The target is acyl carrier protein from Algibacter: MNDIILKYIKEDLLNNEIEDDFDDSEDLLGGGILDSLGMVQLIAFVENEFKIQVGPEDMIIENFMTVGHIVNYIKGK

The starting antibody Fv, numbered sequentially along each chain, is: VH: EVQLVESGGGLVQPGGSLRLSCAASGFTFSDSYIHWVRQAPGKGLEWVGAIYPKSGRTNYADSVKGRFTISADTSKNTAYLQMNSLRAEDTAVYYCARAEYIGVILVIDYWGQGTLVTVSS VL: DIQMTQSPSSLSASVGDRVTITCRASQVKISLVAWYQQKPGKAPKLLIYANSILQSGVPSRFSGSGSGTDFTLTISSLQPEDFATYYCQQEHRNLYTFGQGTKVEIK

A model of the two together, with the target as the first chain:
Amino acid sequence: MNDIILKYIKEDLLNNEIEDDFDDSEDLLGGGILDSLGMVQLIAFVENEFKIQVGPEDMIIENFMTVGHIVNYIKGK
Amino acid sequence: EVQLVESGGGLVQPGGSLRLSCAASGFTFSDSYIHWVRQAPGKGLEWVGAIYPKSGRTNYADSVKGRFTISADTSKNTAYLQMNSLRAEDTAVYYCARAEYIGVILVIDYWGQGTLVTVSS
Amino acid sequence: DIQMTQSPSSLSASVGDRVTITCRASQVKISLVAWYQQKPGKAPKLLIYANSILQSGVPSRFSGSGSGTDFTLTISSLQPEDFATYYCQQEHRNLYTFGQGTKVEIK
Repeated sequence: MNDIILKYIKEDLLNNEIEDDFDDSEDLLGGGILDSLGMVQLIAFVENEFKIQVGPEDMIIENFMTVGHIVNYIKGK
Repeated sequence: EVQLVESGGGLVQPGGSLRLSCAASGFTFSDSYIHWVRQAPGKGLEWVGAIYPKSGRTNYADSVKGRFTISADTSKNTAYLQMNSLRAEDTAVYYCARAEYIGVILVIDYWGQGTLVTVSS
Repeated sequence: DIQMTQSPSSLSASVGDRVTITCRASQVKISLVAWYQQKPGKAPKLLIYANSILQSGVPSRFSGSGSGTDFTLTISSLQPEDFATYYCQQEHRNLYTFGQGTKVEIK
């Protein structure tokens, strides 16, 4: 799961233009990797890729702050 | 009660320097984003830059990049705007503003009262 | 450099009028836009975020719409306290840009 999500961020959202690499523990918004629109796009990708629905009550940063948080959220679904 | 109080504005000559402070209270400072936004007299709002105090990460508008530096001291719940190589066009009221998460996005939701910086000979 | 262009720059209206302000982003295909109100001598106040979501405590006569590059703030029935300057704002790649503002004046 980590590699699929990291690949999507690096290749599709960032177009391989990020100069410094990052791992599954980096704060996506606070670390400057994504802006708010990028986060919304990432959540939509996660829904489609992993066949889950993110309800309004789960649309909180604690579920999506890092790739690690996203993987844990998916596992709890 | 959320409060943001800017200070340190004043009169400064072109080429000079000035440091503004933004004292925060009523929220968890280290979990917020602090923005600086300026407004020249009679003009619109112009974003200057932002800091995430927890990590120290900053971003700047092109118009100030290389001249202005944003920093934060989480032990004092205070953000700073260091302005160097000041120009007449930097004359403005400088606001600090807080961004908080609403869901999964960041939103600037509270503004201080502003402090006036005048760059003139 | 991302630019936000507001239209009109100013308008005159009467209490009870429907007011529409538009904002166009110059360089992005999809944007999240916020709208702010500023009265003379005061700091800006958030009205709408994420294109269409009302901030808590904002009257329901304010609404936002739009997608892509074109966004609209509407005041369905203008009230005396709504005479102010309105700004749109966009975030793109952690950079923030305001429109130049729209001043709403009493007719």

All structures and binding outcomes here are computed predictions, not laboratory measurements.

Heavy Y52 rests on target G30, and light R93 hydrogen-bonds to target D35 through its backbone. With heavy Y52F and light R93A, is binding tightened or loosened?

Neither, by the prediction, so the starting design remains the baseline. Both contacts survive, probably because phenylalanine keeps the ring and alanine offers the same backbone.

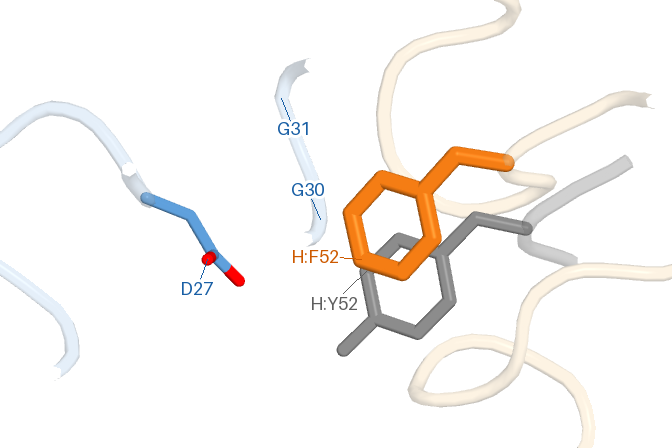
Heavy Y52F, old side chain gray and new orange, with target D27, G30 and G31 in blue. Dashes in these pictures mark polar contacts in a single prediction; a bond that most other predictions lack is treated as absent in the text.

Heavy I105 lies against target S36, while light S31 grazes target L37. If we introduce heavy I105K and light S31K, should we expect improvement?

No, expect a decline. No reliable complex emerges to explain it, though either lysine may be costly to shield from water against these uncharged helix residues.

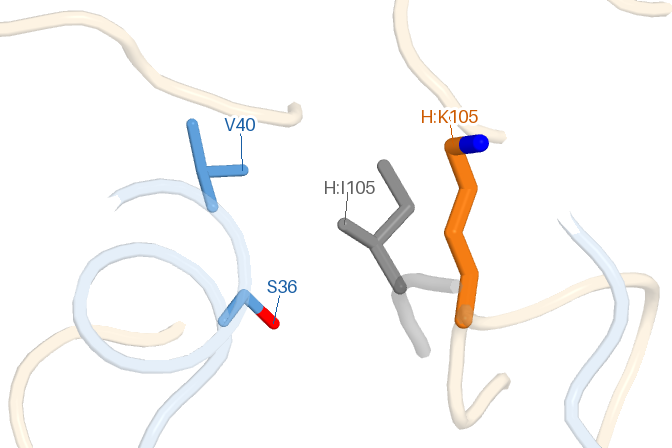
Heavy I105K with target S36 and V40.

Light E91 presses on target D35, which light H92 only brushes. Would light E91D with H92A bind better or worse than the baseline?

About the same, as modelled, so neither change is kept. Both new residues skim target D35. Heavy L106 loses its hydrogen bond to target S36, but gains elsewhere, including a salt bridge from heavy R57 to target E26, may compensate.

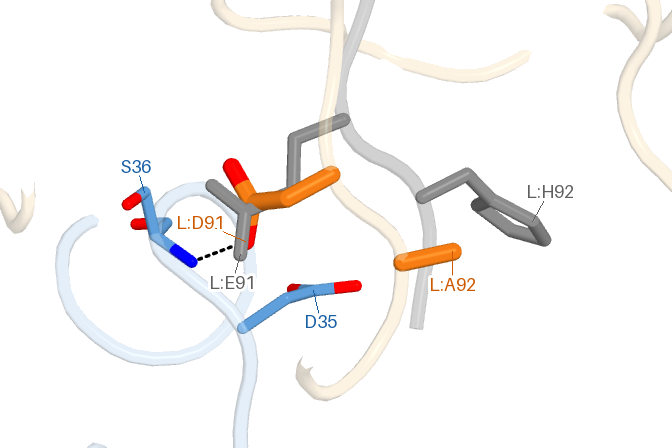
Light E91D and H92A with target D35 and S36.

The backbone of heavy L106 bonds to target S36, and light E91 meets neighboring target D35. Does heavy L106M with light E91Y improve binding?

No, a large regression is predicted, with no dependable placement on the target. Tyrosine's bulk or methionine's different shape may disturb the fit at the start of this helix.

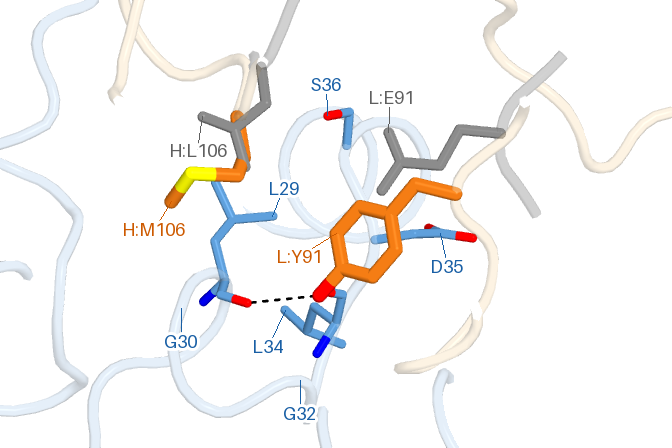
Light E91Y and heavy L106M with target L29, D35 and S36.

Heavy V104, in CDR-H3, nestles among target M39, I43, M59, I60 and F64; light R93 has its backbone bond to target D35. Do heavy V104G and light R93H tighten or loosen binding?

They loosen it, by the prediction, and the binding geometry becomes uncertain. Glycine would leave that hydrophobic pocket empty, a plausible cause, although the histidine may contribute.

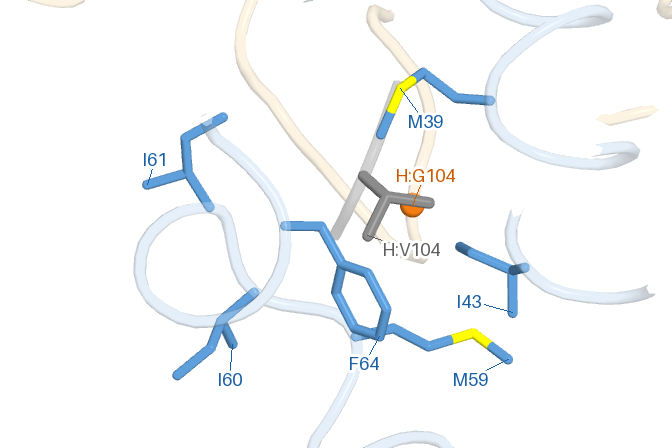
Heavy V104G with target M39, I43, M59, I60 and F64.

Heavy Y52 sits against target G30, and light I30 against target L37. Should we expect heavy Y52W and light I30E to improve the binder?

Yes, improvement is expected, and this design becomes the baseline. Heavy W52 only brushes target L29, and light E30 grazes target L37 and Q41, while heavy Y101 gains a hydrogen bond to target G30's backbone. The benefit may therefore be indirect, and neither change can be credited alone.

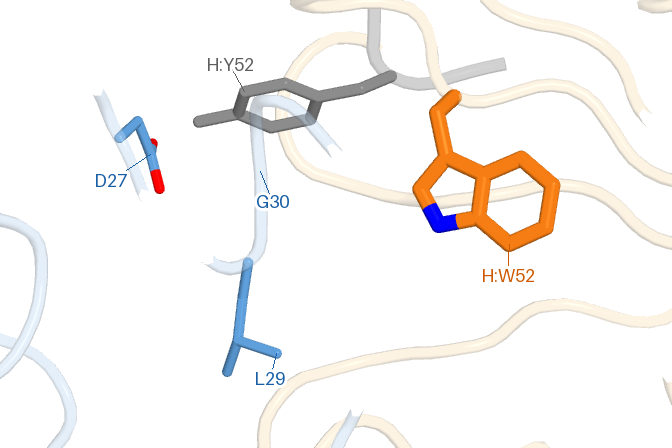
Heavy Y52W with target D27, L29 and G30.

In CDR-H2, heavy S55 skims target G30 and G31, and heavy R57 hydrogen-bonds to the latter's backbone. Would heavy S55L with R57L bind better or worse?

Worse than the baseline, as computed. Heavy L55 grazes target G30, and heavy L57 leans on target G31 without the hydrogen bond. This exposed backbone probably prefers polar partners.

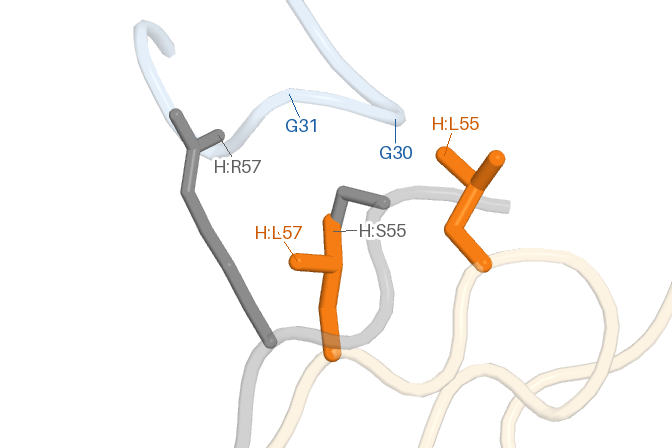
Heavy R57L and S55L with target G30 and G31, the old binder overlaid on the new pose.

Light E91 touches the similarly charged target D35, while light R93 bonds to that aspartate and to target L13's backbone. Are light E91L and R93F an improvement?

No, predicted binding falls sharply, leaving no trustworthy complex. Any relief from charge repulsion seems outweighed, perhaps by the cost of placing hydrophobic groups beside an aspartate.

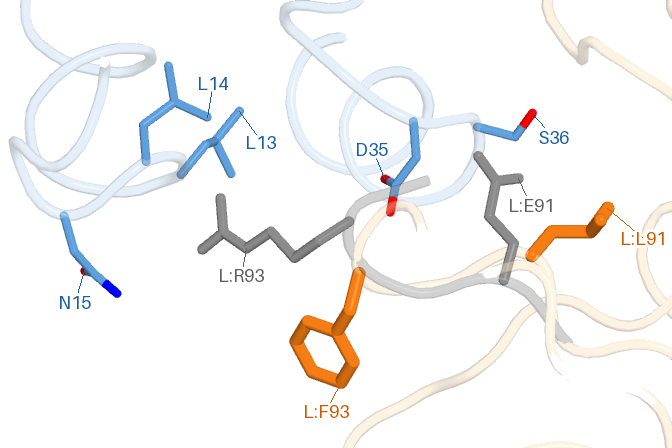
Light R93F and E91L with target L13, D35 and S36.

Heavy R57 bonds to target G31's backbone, and heavy G103 pairs backbone to backbone with target I61. With heavy R57Q and G103I, is binding tightened or loosened?

Greatly loosened, by the prediction. The new contacts cannot be established, but a branched side chain replacing glycine may obstruct the close backbone pairing. Losing the arginine could also matter.

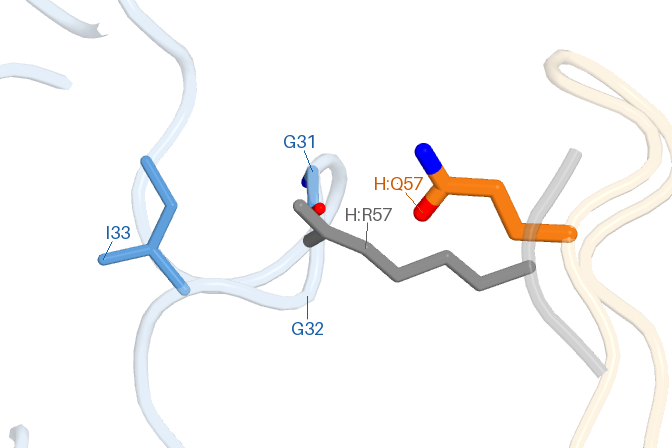
Heavy R57Q with target G31, G32 and I33, the variant overlaid on the earlier pose.

Light L32 covers target S36 and L37, and light R93 bonds to target L13 and D35. If we introduce light L32V and R93W, should the binder improve?

No, expect a decline. The valine no longer reaches target L37, the tryptophan merely brushes target D35, and heavy L106 loses its bond to target S36. Reduced packing and lost hydrogen bonds likely share the blame.

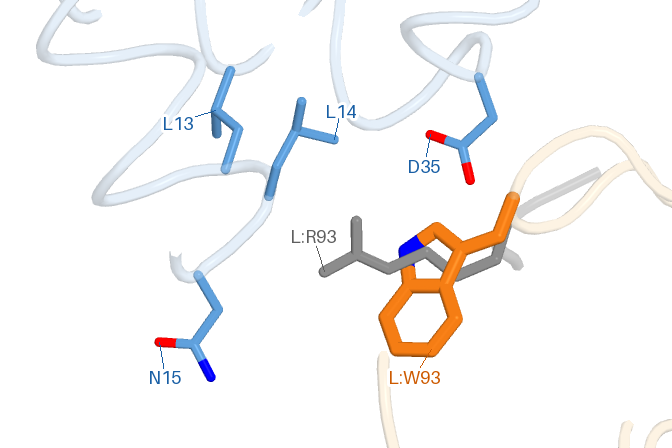
Light R93W with target L13, N15 and D35.

Heavy Y33 rests on target G30, and light N94 hydrogen-bonds to target G32's backbone. Would heavy Y33F with light N94L bind better or worse?

Better, as modelled, and both changes enter the baseline. Heavy F33 keeps its contact, suggesting the hydroxyl is dispensable. Light L94 lies against target G32 and D35, bonding to the latter through its backbone, and heavy S55 gains a bond to target G31's backbone. Either change could be responsible.

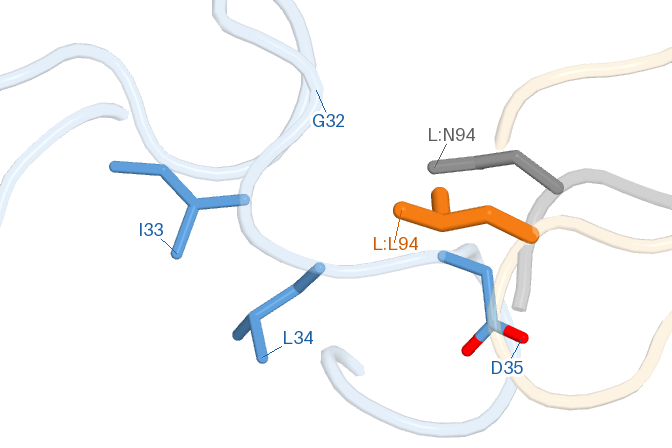
Light N94L with target G32, I33, L34 and D35.

Heavy R57 bonds to target G31 and touches target G32; light R93 retains its backbone bond to target D35. Do heavy R57E and light R93S represent an improvement?

No, a large regression is predicted. Light S93 keeps the backbone bond, but heavy E57 only grazes target G30 and G31. Neighboring contacts vanish too, including heavy K54's salt bridge with target D27. Reversing a charge near this acidic surface probably unsettles CDR-H2.

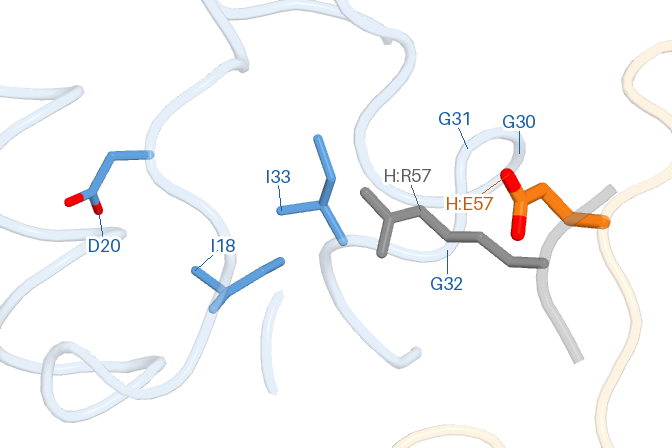
Heavy R57E with target D20, G30, G31 and G32.

Heavy W52 now lies over target G31 and G32, while heavy V104 fills the hydrophobic pocket. Do heavy W52T and V104L tighten or loosen binding?

Predicted binding is much looser, and the antibody shifts. Threonine scarcely reaches target G30, while leucine contacts target M59, I60, I61 and F64 but misses M39 and I43. New polar contacts arise as others break. The lost ring, a poorer pocket fit or both may be responsible.

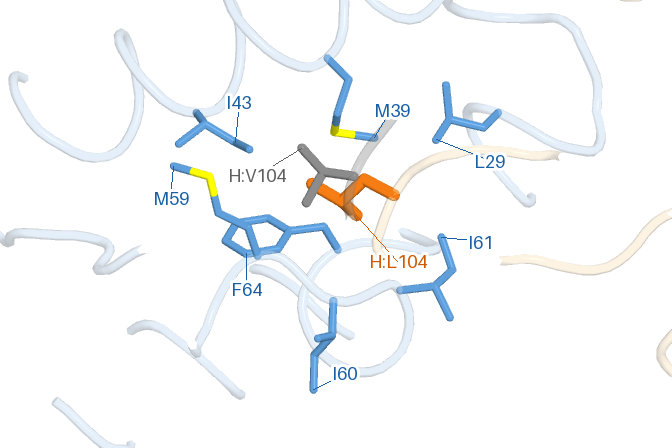
Heavy V104L with target M39, I43, I61 and F64.

The baseline has heavy V104 in that pocket and light R93's backbone bonded to target D35. Should we expect improvement from heavy V104G with light R93L?

No, expect a steep decline, with no reliable bound arrangement. Both designs carrying this glycine suffer, pointing to the emptied pocket, though both also replace light R93.

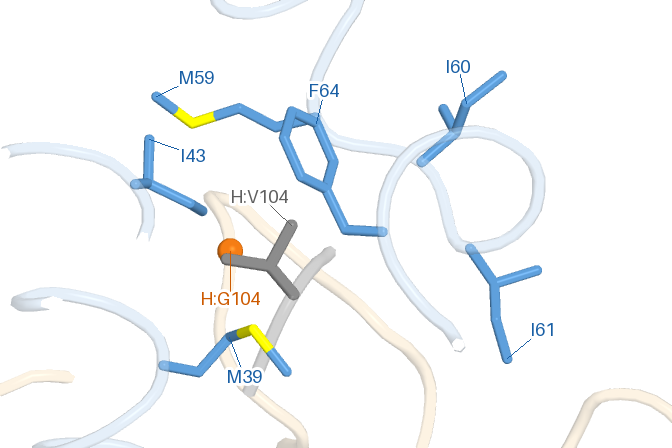
Heavy V104G with target M39, I43, M59, I60 and F64.

Heavy I102 has no consistent target contact, while light L94 meets target G32 and D35. Would heavy I102A with light L94N bind better or worse?

Better, as computed, making this the baseline. The restored asparagine regains its bond to target G32's backbone, and the alanine likewise lacks a stable contact. Heavy W52 and R57 lose their packing against target G32, and heavy Y101 its bond to target G30. The contacts do not explain the gain.

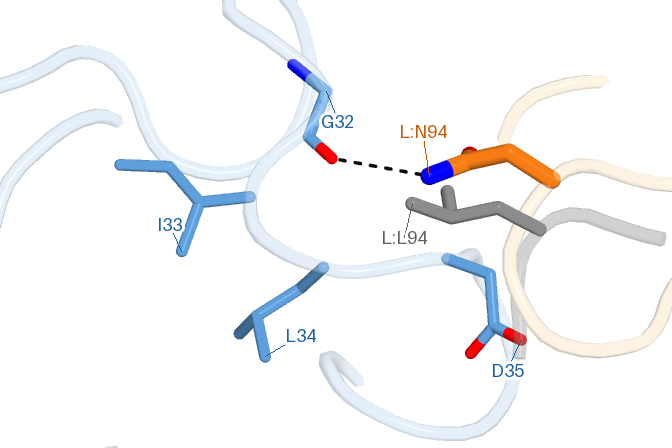
Light L94N with target G32, I33, L34 and D35.

Heavy L106 touches target L29 and bonds through its backbone to target S36; light N94 bonds to target G32. Are heavy L106A and light N94Y an improvement?

No, a regression is predicted. The tyrosine bonds to target I33's backbone and spreads over target I33, L34 and D35. The alanine keeps the backbone bond but loses target L29, and heavy V104 loses target M39. Weaker CDR-H3 packing may outweigh the contacts gained elsewhere.

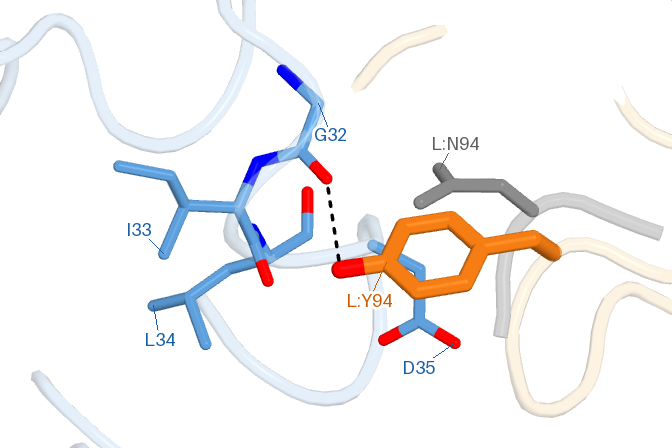
Light N94Y with target G32, I33, L34 and D35.

The best design overall carries heavy Y33F, Y52W and I102A with light I30E, and is predicted to bind far better than the start: VH: EVQLVESGGGLVQPGGSLRLSCAASGFTFSDSFIHWVRQAPGKGLEWVGAIWPKSGRTNYADSVKGRFTISADTSKNTAYLQMNSLRAEDTAVYYCARAEYAGVILVIDYWGQGTLVTVSS VL: DIQMTQSPSSLSASVGDRVTITCRASQVKESLVAWYQQKPGKAPKLLIYANSILQSGVPSRFSGSGSGTDFTLTISSLQPEDFATYYCQQEHRNLYTFGQGTKVEIK

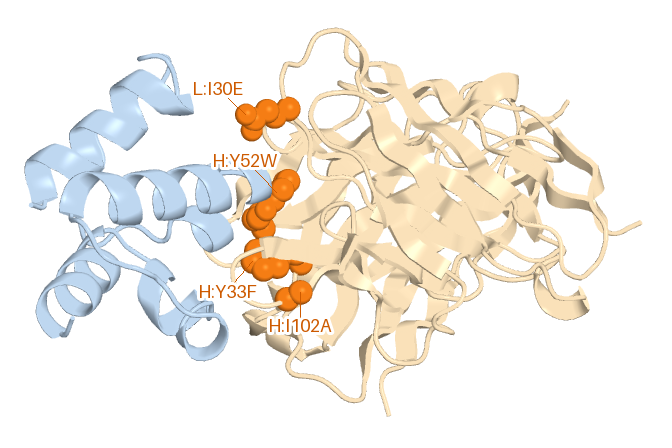
The final complex, target pale blue and binder pale orange, with side chains that differ from the start as orange spheres.

The predictions favor a closely fitted, hydrophobic CDR-H3. Heavy V104 occupies the pocket of target M39, I43, M59, I60 and F64, heavy G103 pairs with target I61's backbone, and heavy Y101 and L106 cover target L29. Heavy I105 and light L32 supply aliphatic side chains against the helix at target S36.

Around this core, they favor aromatic rings at heavy 33 and 52 against target G30, arginine at heavy 57, and heavy K54 opposite target D27. On the light chain they favor mostly polar partners: E30 bonding to target Q41, an acidic residue at 91 despite nearby target D35, and R93 pairing with target E17, though alanine is tolerated there. Light 94 accommodates asparagine or leucine, and alanine suffices at heavy 102.

Because the changes come in pairs, single-position preferences remain inferences. With that limit, the predictions argue against resizing heavy V104, enlarging heavy G103, shortening heavy L106 or light L32, and placing lysine at heavy 105, negative charge at heavy 57 or bulky hydrophobic groups at light 91 and 93.